Minibinder recognition of a PTS sugar transporter subunit IIA

The target was subunit IIA of a phosphotransferase system (PTS) sugar transporter from a Verrucomicrobiota bacterium, possibly a single domain of that protein.

Target sequence: MMRFRAALESAQIVLDLEAVTLTEAIRKLAETLRSDSRVGAWPELAAAWQAKGNGRLVPVRTGVAFIHARTKAVSDLVMAFGRLHTPVPDHEGLIRFLILIGIPATIDADYARLIGALMRALRDQRLCAAFHDAERPEDVLAILERAETAVGS

Starting 64-residue binder: NDDNVIVLTLYDADNGTPDEVYVFFDDDDGDPADDHITLDFLFADGTVLTFDDRTGILTQSRLQ

In silico complex, binder last:
């Protein structure tokens, strides 16, 4: 039940991310993972999130850019969460939240379960409102853990 | 109609392909208490991985 805590810690949660473009937002949020022990080749990971063709953003309900990549630059699942101080434009609207995920080449059930729980949380209007109101990184972790409880029941 | 499906890009950085993930929610009947999720991972080589969150099983198949 604790898959988000295995992938996401307070150091990878930025609640006042300042950027004027999505490209800049991705670059700044990716810095939280530069020295993470799960990242073997940070420049390759960062480039994967910026790659042409990985620009299919899915603003699920509340202006969320969800960007994930499969790469051998990581040895385990890594994640970062950013709330933008000022929403940035994208093709289909304004982006307030940015989520980055990197995974190793093999898709497993733990990753699939994490994606399912995250998508359920992003569809829940009450949980999305809680992301807007979060004051500390621990608030974000608690919201995500609540989404995981629905999967575990 | 499309409220029950989310389409994500899962970029394959080693091969340079924008693979897709379809997330299906089983709440067509308006009961969110039964949130059941199926994911389909569609790869450029025709491989499909399917995950069912009720069983926790990830299975492999291929596109026709």
């Amino acid at each position: 039940m604790m898959r988000f805590r295995a992938a996401l810690e307070s150091a990878q949660i930025v609640l006042d991310l300042e950027a004027v473009t999505l490209t800049e937002a991705i670059r700044k949020l990716a810095e939280t993972l530069r020295s993470d022990s799960r990242v073997g080749a940070w420049p390759e990971l960062a480039a994967a999130w910026q790659a042409k063709g990985n620009g299919r953003l899915v603003p699920v309900r509340t202006g969320v850019a969800f960007i994930h990549a499969r790469t051998k630059a990581v040895s385990d699942l890594v994640m970062a969460f950013g709330r933008l101080h000022t929403p940035v434009p994208d093709h289909e609207g304004l982006i307030r939240f940015l989520i980055l995920i990197g995974i190793p080449a093999t898709i497993d059930a733990d990753y699939a379960r994490l994606i399912g729980a995250l998508m359920r949380a992003l569809r829940d209007q009450r949980l999305c409102a809680a992301f807007h109101d979060a004051e500390r990184p621990e608030d974000v972790l608690a919201i995500l853990e609540r989404a995981e409880t629905a999967v575990g029941s | 109609n499309d409220d029950n499906v989310i389409v994500l890009t899962l970029y394959d950085a080693d091969n340079g392909t924008p693979d897709e993930v379809y997330v299906f929610f089983d709440d067509d009947d308006g009961d969110p208490a039964d949130d059941h999720i199926t994911l389909d991972f569609l790869f450029a080589d025709g491989t499909v991985l399917t995950f069912d969150d009720r069983t926790g099983i990830l299975t492999q198949s291929r596109l026709q």

The site had two main parts. One was a target strand bearing F66, H68 and R70, which paired with the binder's first strand. The other ran from the target's loop residue I107 along a helix bearing Y111, A112, M119 and several arginines, facing the binder's sheet. All structures and binding effects described here were computed, and none was tested experimentally. Each step introduced mutations into the working design, the best binder so far, and was compared with it.

Step 1. F43L+G56N increased predicted affinity, and both mutations were kept. The binder's L43 still lay against target I107 but no longer reached R70, while binder L10 gained contact with I107. The amide of N56 hydrogen-bonded to target R113, which glycine had only grazed. Either the rearranged packing or the polar contact could have helped.

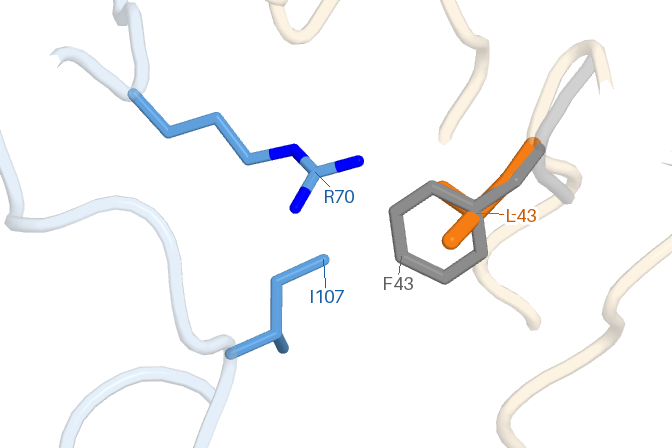
F43L beside target R70 and I107, with the old side chain gray, the new one orange and target residues blue. These views use one predicted model apiece and draw its polar contacts as dashes; the description keeps to bonds found in a majority of the models.

Step 2. With T9I+D35E+L43F+N56G, the modelled interaction got weaker, and the working design stayed unchanged. Reversing the previous mutations removed the hydrogen bond to target R113, and binder L10 lost target I107 and Y111. Those losses were plausible causes, since binder I9 preserved the backbone bond to target H68 and E35 the salt bridge to R123.

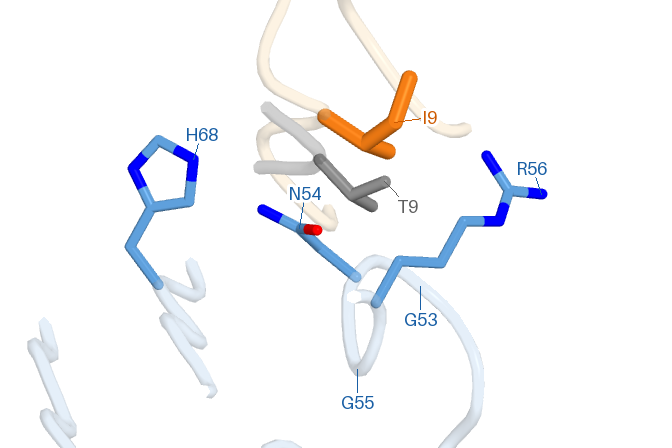
T9I among target G53, N54, R56 and H68.

Step 3. P18D+A33D+D35V+F41L strengthened the modelled interaction and produced a new working design. Binder D33 formed a salt bridge with target R126, despite the nearby negative charge of D124. V35 exchanged a salt bridge to target R123 for a backbone hydrogen bond to R120. L41 held target I107 and Y111 but released A112, and position 18 made no lasting contact. No single mutation could be credited.

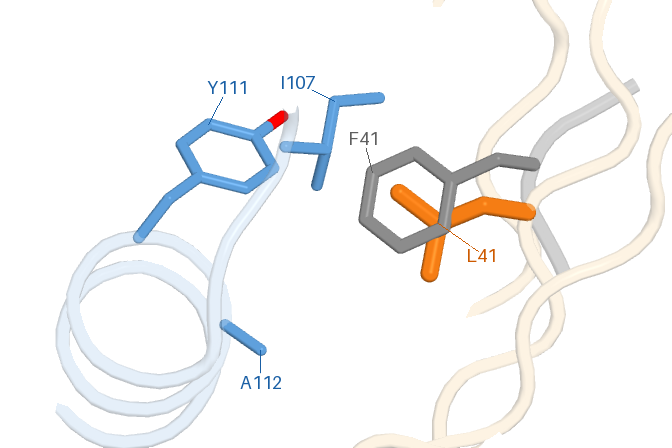
F41L with target I107, Y111 and A112.

Step 4. Predicted affinity fell sharply with I37D+L41A, and the pair was discarded. No reliable binding arrangement emerged. Binder I37 had covered target G116 and R120, and L41 had covered I107 and Y111. Aspartate probably paid a price for shedding water, even near an arginine, while alanine would have left a gap.

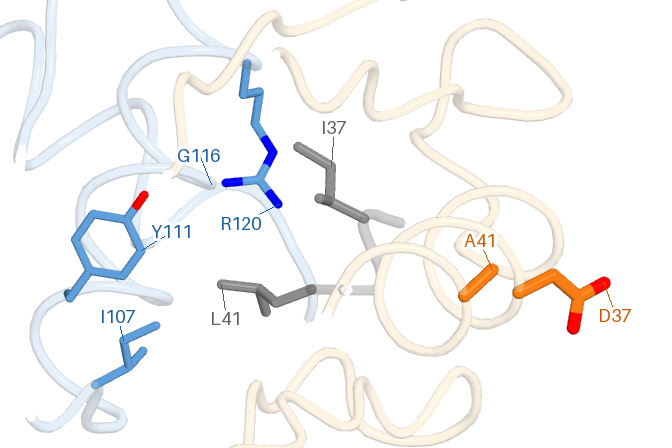
I37D+L41A overlaid on the earlier pose, with target I107, Y111, G116 and R120.

Step 5. L41F+F51Y+N56G left predicted affinity essentially unchanged and was not adopted. Binder F41 regained target A112, Y51 occupied phenylalanine's place against A112 and R113, and G56 gave up contact with R113. Unless opposing effects cancelled, position 41 accepted either large hydrophobic residue, and position 51 tolerated a hydroxyl on its ring.

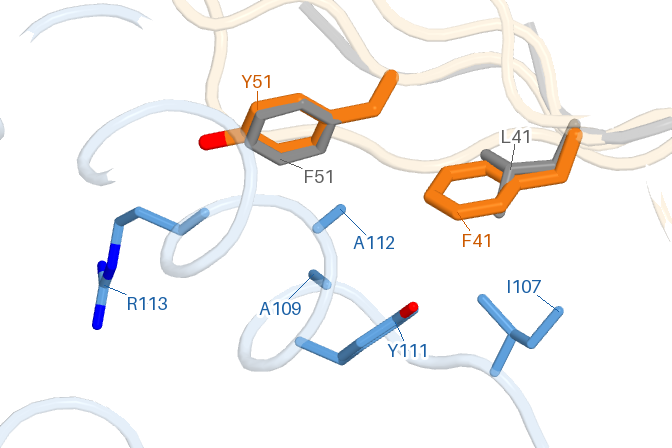
L41F+F51Y near target I107, A109, Y111, A112 and R113.

Step 6. Under L10R+F25H+R54N+L58E, the modelled interaction became much weaker, with no dependable pose, and the set was dropped. Binder L10 had nestled among target H68, A69, R70, I107 and Y111, F25 against M119 and R123, and L58 against I107 through A109. Charged or polar replacements probably suited these packing sites poorly. Binder R54 had only brushed target V151.

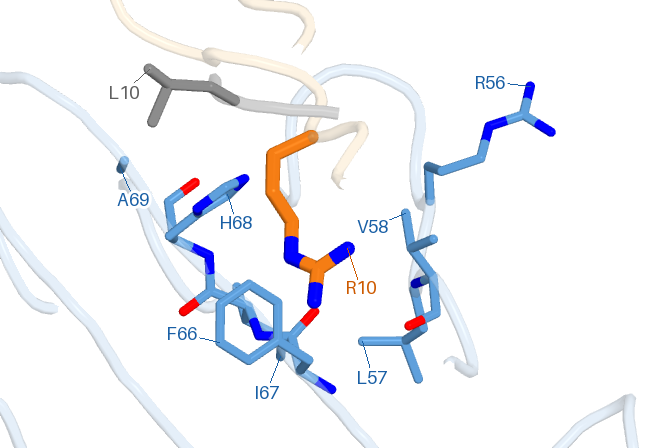
L10R superimposed on the earlier pose, near target V58, F66, H68 and A69.

Step 7. L10H+P32K+L43R caused a large decrease in predicted affinity and was rejected. The complex could not be modelled with confidence. Both binder leucines had touched target I107, so their replacements brought polar groups to a hydrophobic patch, close to the positive charge of target R70. Binder P32, only marginally in contact with target D124, seemed a less likely cause.

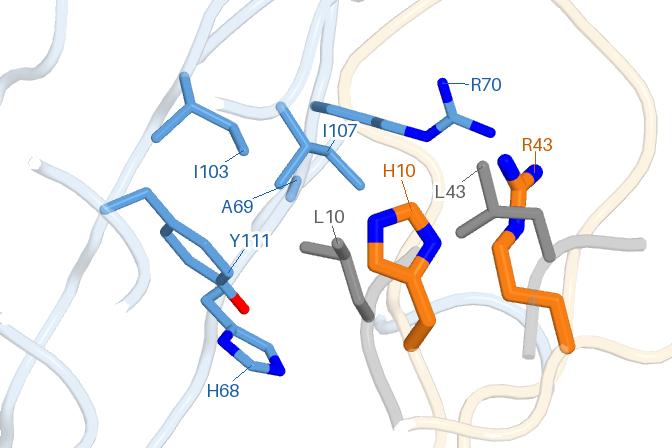
L10H+L43R placed on the earlier pose, with target H68, R70, I107 and Y111.

Step 8. The modelled interaction got far weaker with T9S+D14E+F25L+F51M, which was not retained. Binder E14 gained a salt bridge to target K72 but lost T71, and S9 lost the backbone bond to H68. L25 no longer reached target M119, while M51 shifted from R113 toward I107 and Y111. The added charge pair apparently could not offset the disturbed packing.

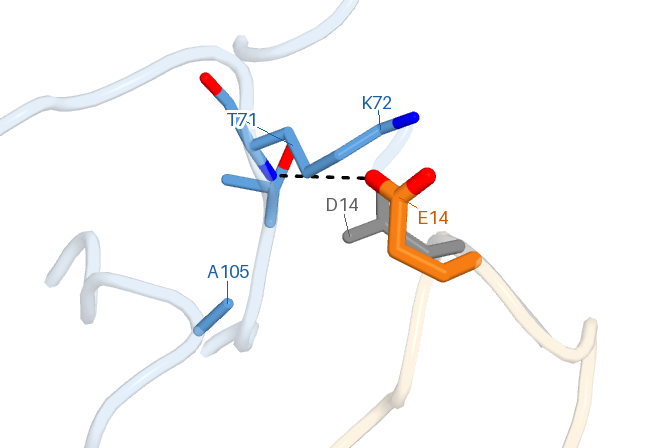
D14E beside target T71, K72 and A105.

Step 9. L8M+F25Y+L39F greatly lowered predicted affinity and was set aside. Binder M8 kept target F66 and M119 but lost H68. Y25 added a hydrogen bond to the backbone of target M119, and F39 met A112 and I115 as leucine had. Binder L41 lost target Y111, perhaps through crowding, but these modest changes did not clearly explain so large a decrease.

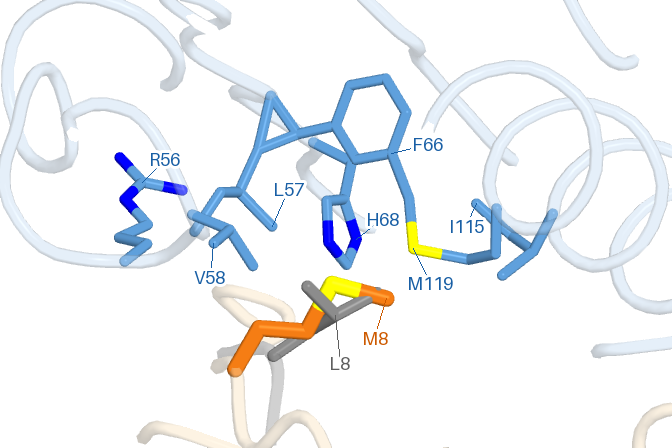
L8M among target V58, F66, H68, I115 and M119.

Step 10. F25W+V35Q+D53Y weakened the modelled interaction severely, and none was carried forward. No credible pose remained. Tryptophan may have been too bulky for the space binder F25 filled against target M119 and R123. The other mutations changed both residues bonded to target R120, through the backbone at binder position 35 and a salt bridge at 53.

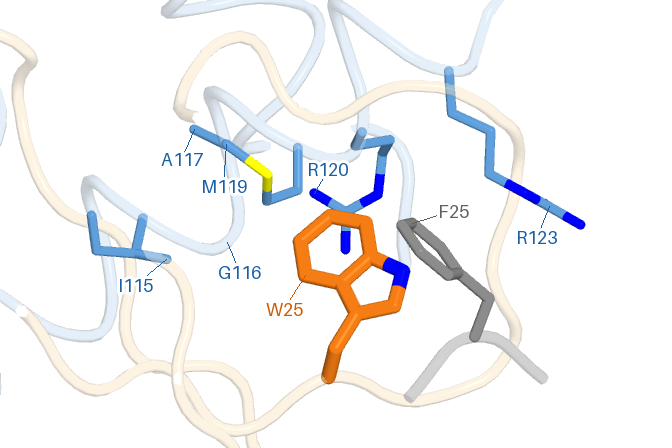
F25W overlaid on the earlier pose, beside target G116, M119, R120 and R123.

Step 11. For D3G+D12E+F25W, predicted affinity decreased steeply, leaving the working design in place. The binder's position was again uncertain. The recurrence of W25 added to the suspicion of excess bulk, without isolating it. Lengthening binder D12 could also have upset its salt bridge with target R70, whereas D3 had scarcely touched target R123.

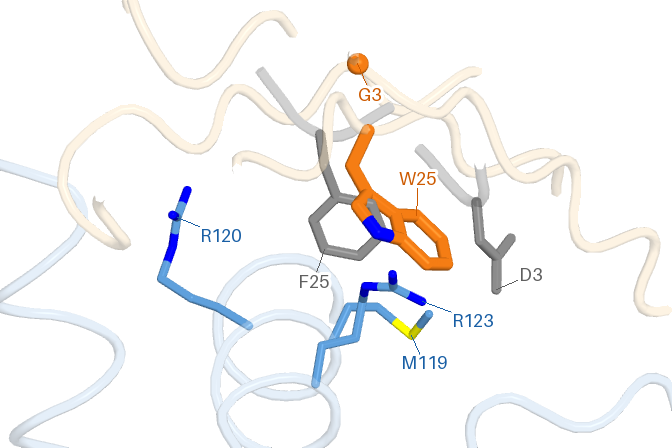
F25W+D3G with target M119, R120 and R123.

Step 12. L10F+V21N+I37A+F51L made the modelled interaction much weaker and was discarded, having yielded no reliable complex. A rigid ring may not have fitted binder L10's niche between the target's strand and I107. Smaller residues at binder positions 37 and 51 would have covered less of the target helix, and N21 placed an amide near target H68 and Y111.

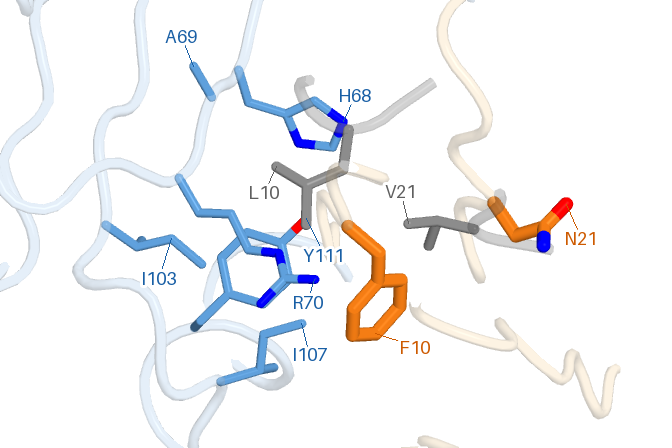
L10F+V21N set on the earlier pose, with target H68, R70, I107 and Y111.

Step 13. A large drop in predicted affinity followed F25A+L39N, so neither was kept. No convincing pose was found. Alanine removed the binder ring that had rested on target M119 and R123, and asparagine put a polar group against target A112 and I115. Both presumably eroded hydrophobic contact with the helix.

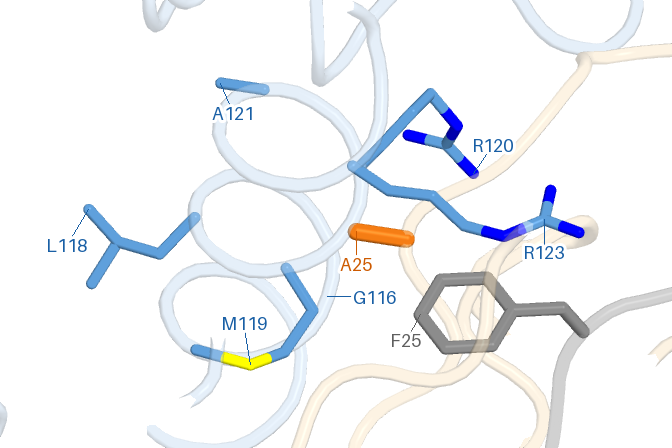
F25A superimposed on the earlier pose, near target G116, M119, R120 and R123.

Step 14. F25Y+F51Y made no appreciable difference to the modelled interaction, and the phenylalanines stayed. Both binder tyrosines preserved the old packing, and Y25 hydrogen-bonded to the backbone of target M119 without evident net benefit. This tolerance suggested that L8M or L39F, more than F25Y, lay behind the loss in step 9.

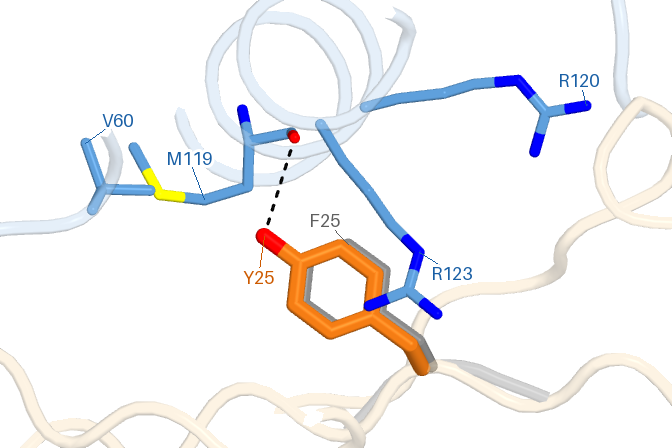
F25Y beside target V60, M119, R120 and R123.

Step 15. With D14V+F51H, predicted affinity decreased greatly, and the pair was dropped. The pose was unresolved. Binder D14 had touched target T71 and hydrogen-bonded to the backbone of K72, a bond valine's side chain could not make. Histidine at binder position 51 was smaller and more polar than the rings accepted against target A112 and R113.

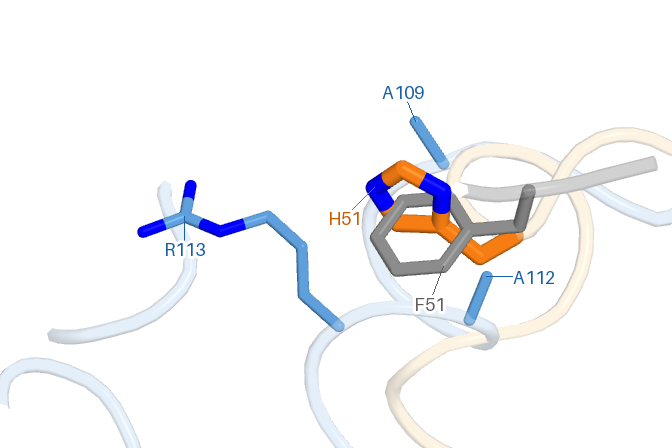
F51H placed on the earlier pose, with target A109, A112 and R113.

Step 16. F25T+N56W left the modelled interaction far weaker and was rejected. No trustworthy arrangement was obtained. Threonine was probably too short to replace the binder's ring against target M119 and R123, while tryptophan may have crowded target R113, where only glycine and asparagine had been accommodated.

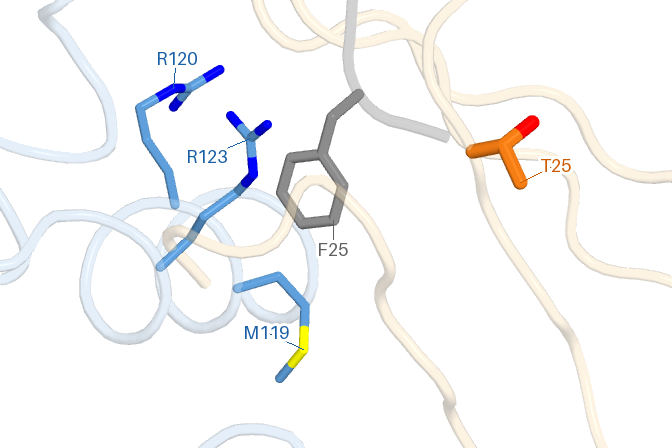
F25T overlaid on the earlier pose, near target M119, R120 and R123.

Step 17. Predicted affinity decreased with F25Y+V35L+I37F+R54D, which was not adopted. Binder F37 moved from target R120 toward A112 and R113, L35 leaned on R120, and Y25 bonded to the backbone of G116 and R120. Binder D54 made no stable contact. Meanwhile binder V23 lost target M119 and L41 lost Y111, suggesting that the bulkier side chains had displaced the sheet.

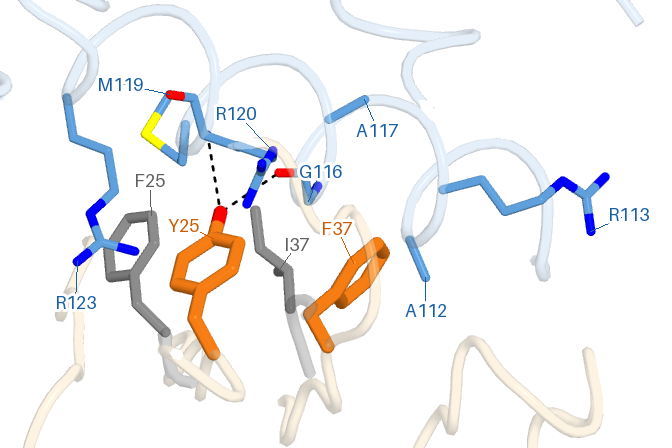
F25Y+I37F along target A112, R113, G116, M119, R120 and R123.

Step 18. D40T+D53M+N56G made the modelled interaction stronger, and all were kept. Binder M53 exchanged aspartate's salt bridge with target R120 for packing against R113, G116, E148 and V151, while binder F25 and P32 picked up R120. G56 merely grazed the target, and position 40 had no steady contact. Methionine's flexible, nonpolar chain was the likeliest contributor, although it was not tested alone.

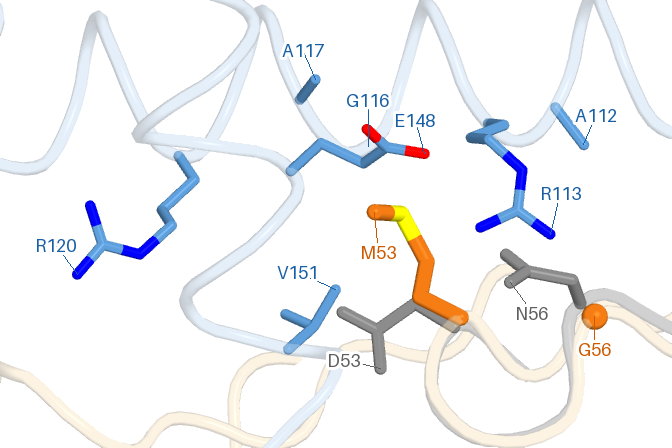
D53M+N56G with target R113, G116, R120, E148 and V151.

The design from step 18 was the best overall, with a confidently modelled interface and much higher predicted affinity than the start. It carried P18D+A33D+D35V+D40T+F41L+F43L+D53M, position 56 having returned to glycine.

Final binder: NDDNVIVLTLYDADNGTDDEVYVFFDDDDGDPDDVHITLTLLLADGTVLTFDMRTGILTQSRLQ

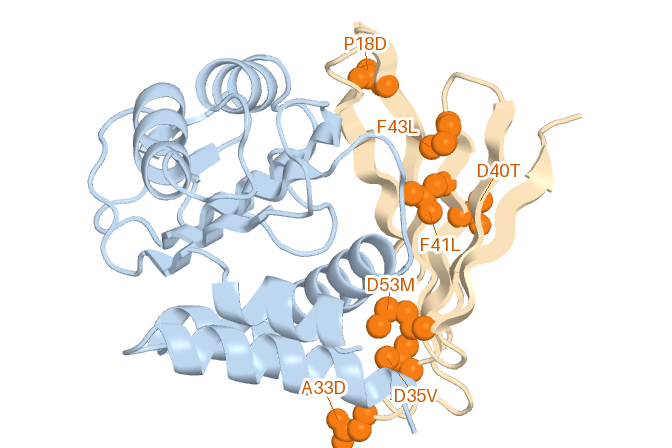
The final complex, with the target pale blue, the binder pale orange and side chains differing from the start as orange spheres.

For this target, the predictions favored strand pairing supported by closely fitted hydrophobic side chains, although mutations always came in groups and individual preferences remained inferences. Binder residues 9, 11 and 13 supplied backbone bonds to target H68 and R70. Leucine suited binder position 8 against target F66 and M119, position 39 against A112 and I115, and positions 10, 41 and 43 around I107, with phenylalanine also tolerated at 41. Along the target helix, the models preferred phenylalanine or tyrosine at binder positions 25 and 51, isoleucine at 37, and methionine at 53, reaching target V151.

Acidic residues fitted around this core, with binder D12 and D19 at target R70, D14 at K72, D27 at R123 and D33 at R126. The predictions argued against charged or strongly polar residues at binder positions 10, 37, 39 and 43, against shrinking 25, 37 or 41, and against extra bulk at 10, 37 or 39 or tryptophan at 25. An added salt bridge or hydrogen bond did not appear to compensate for lost packing.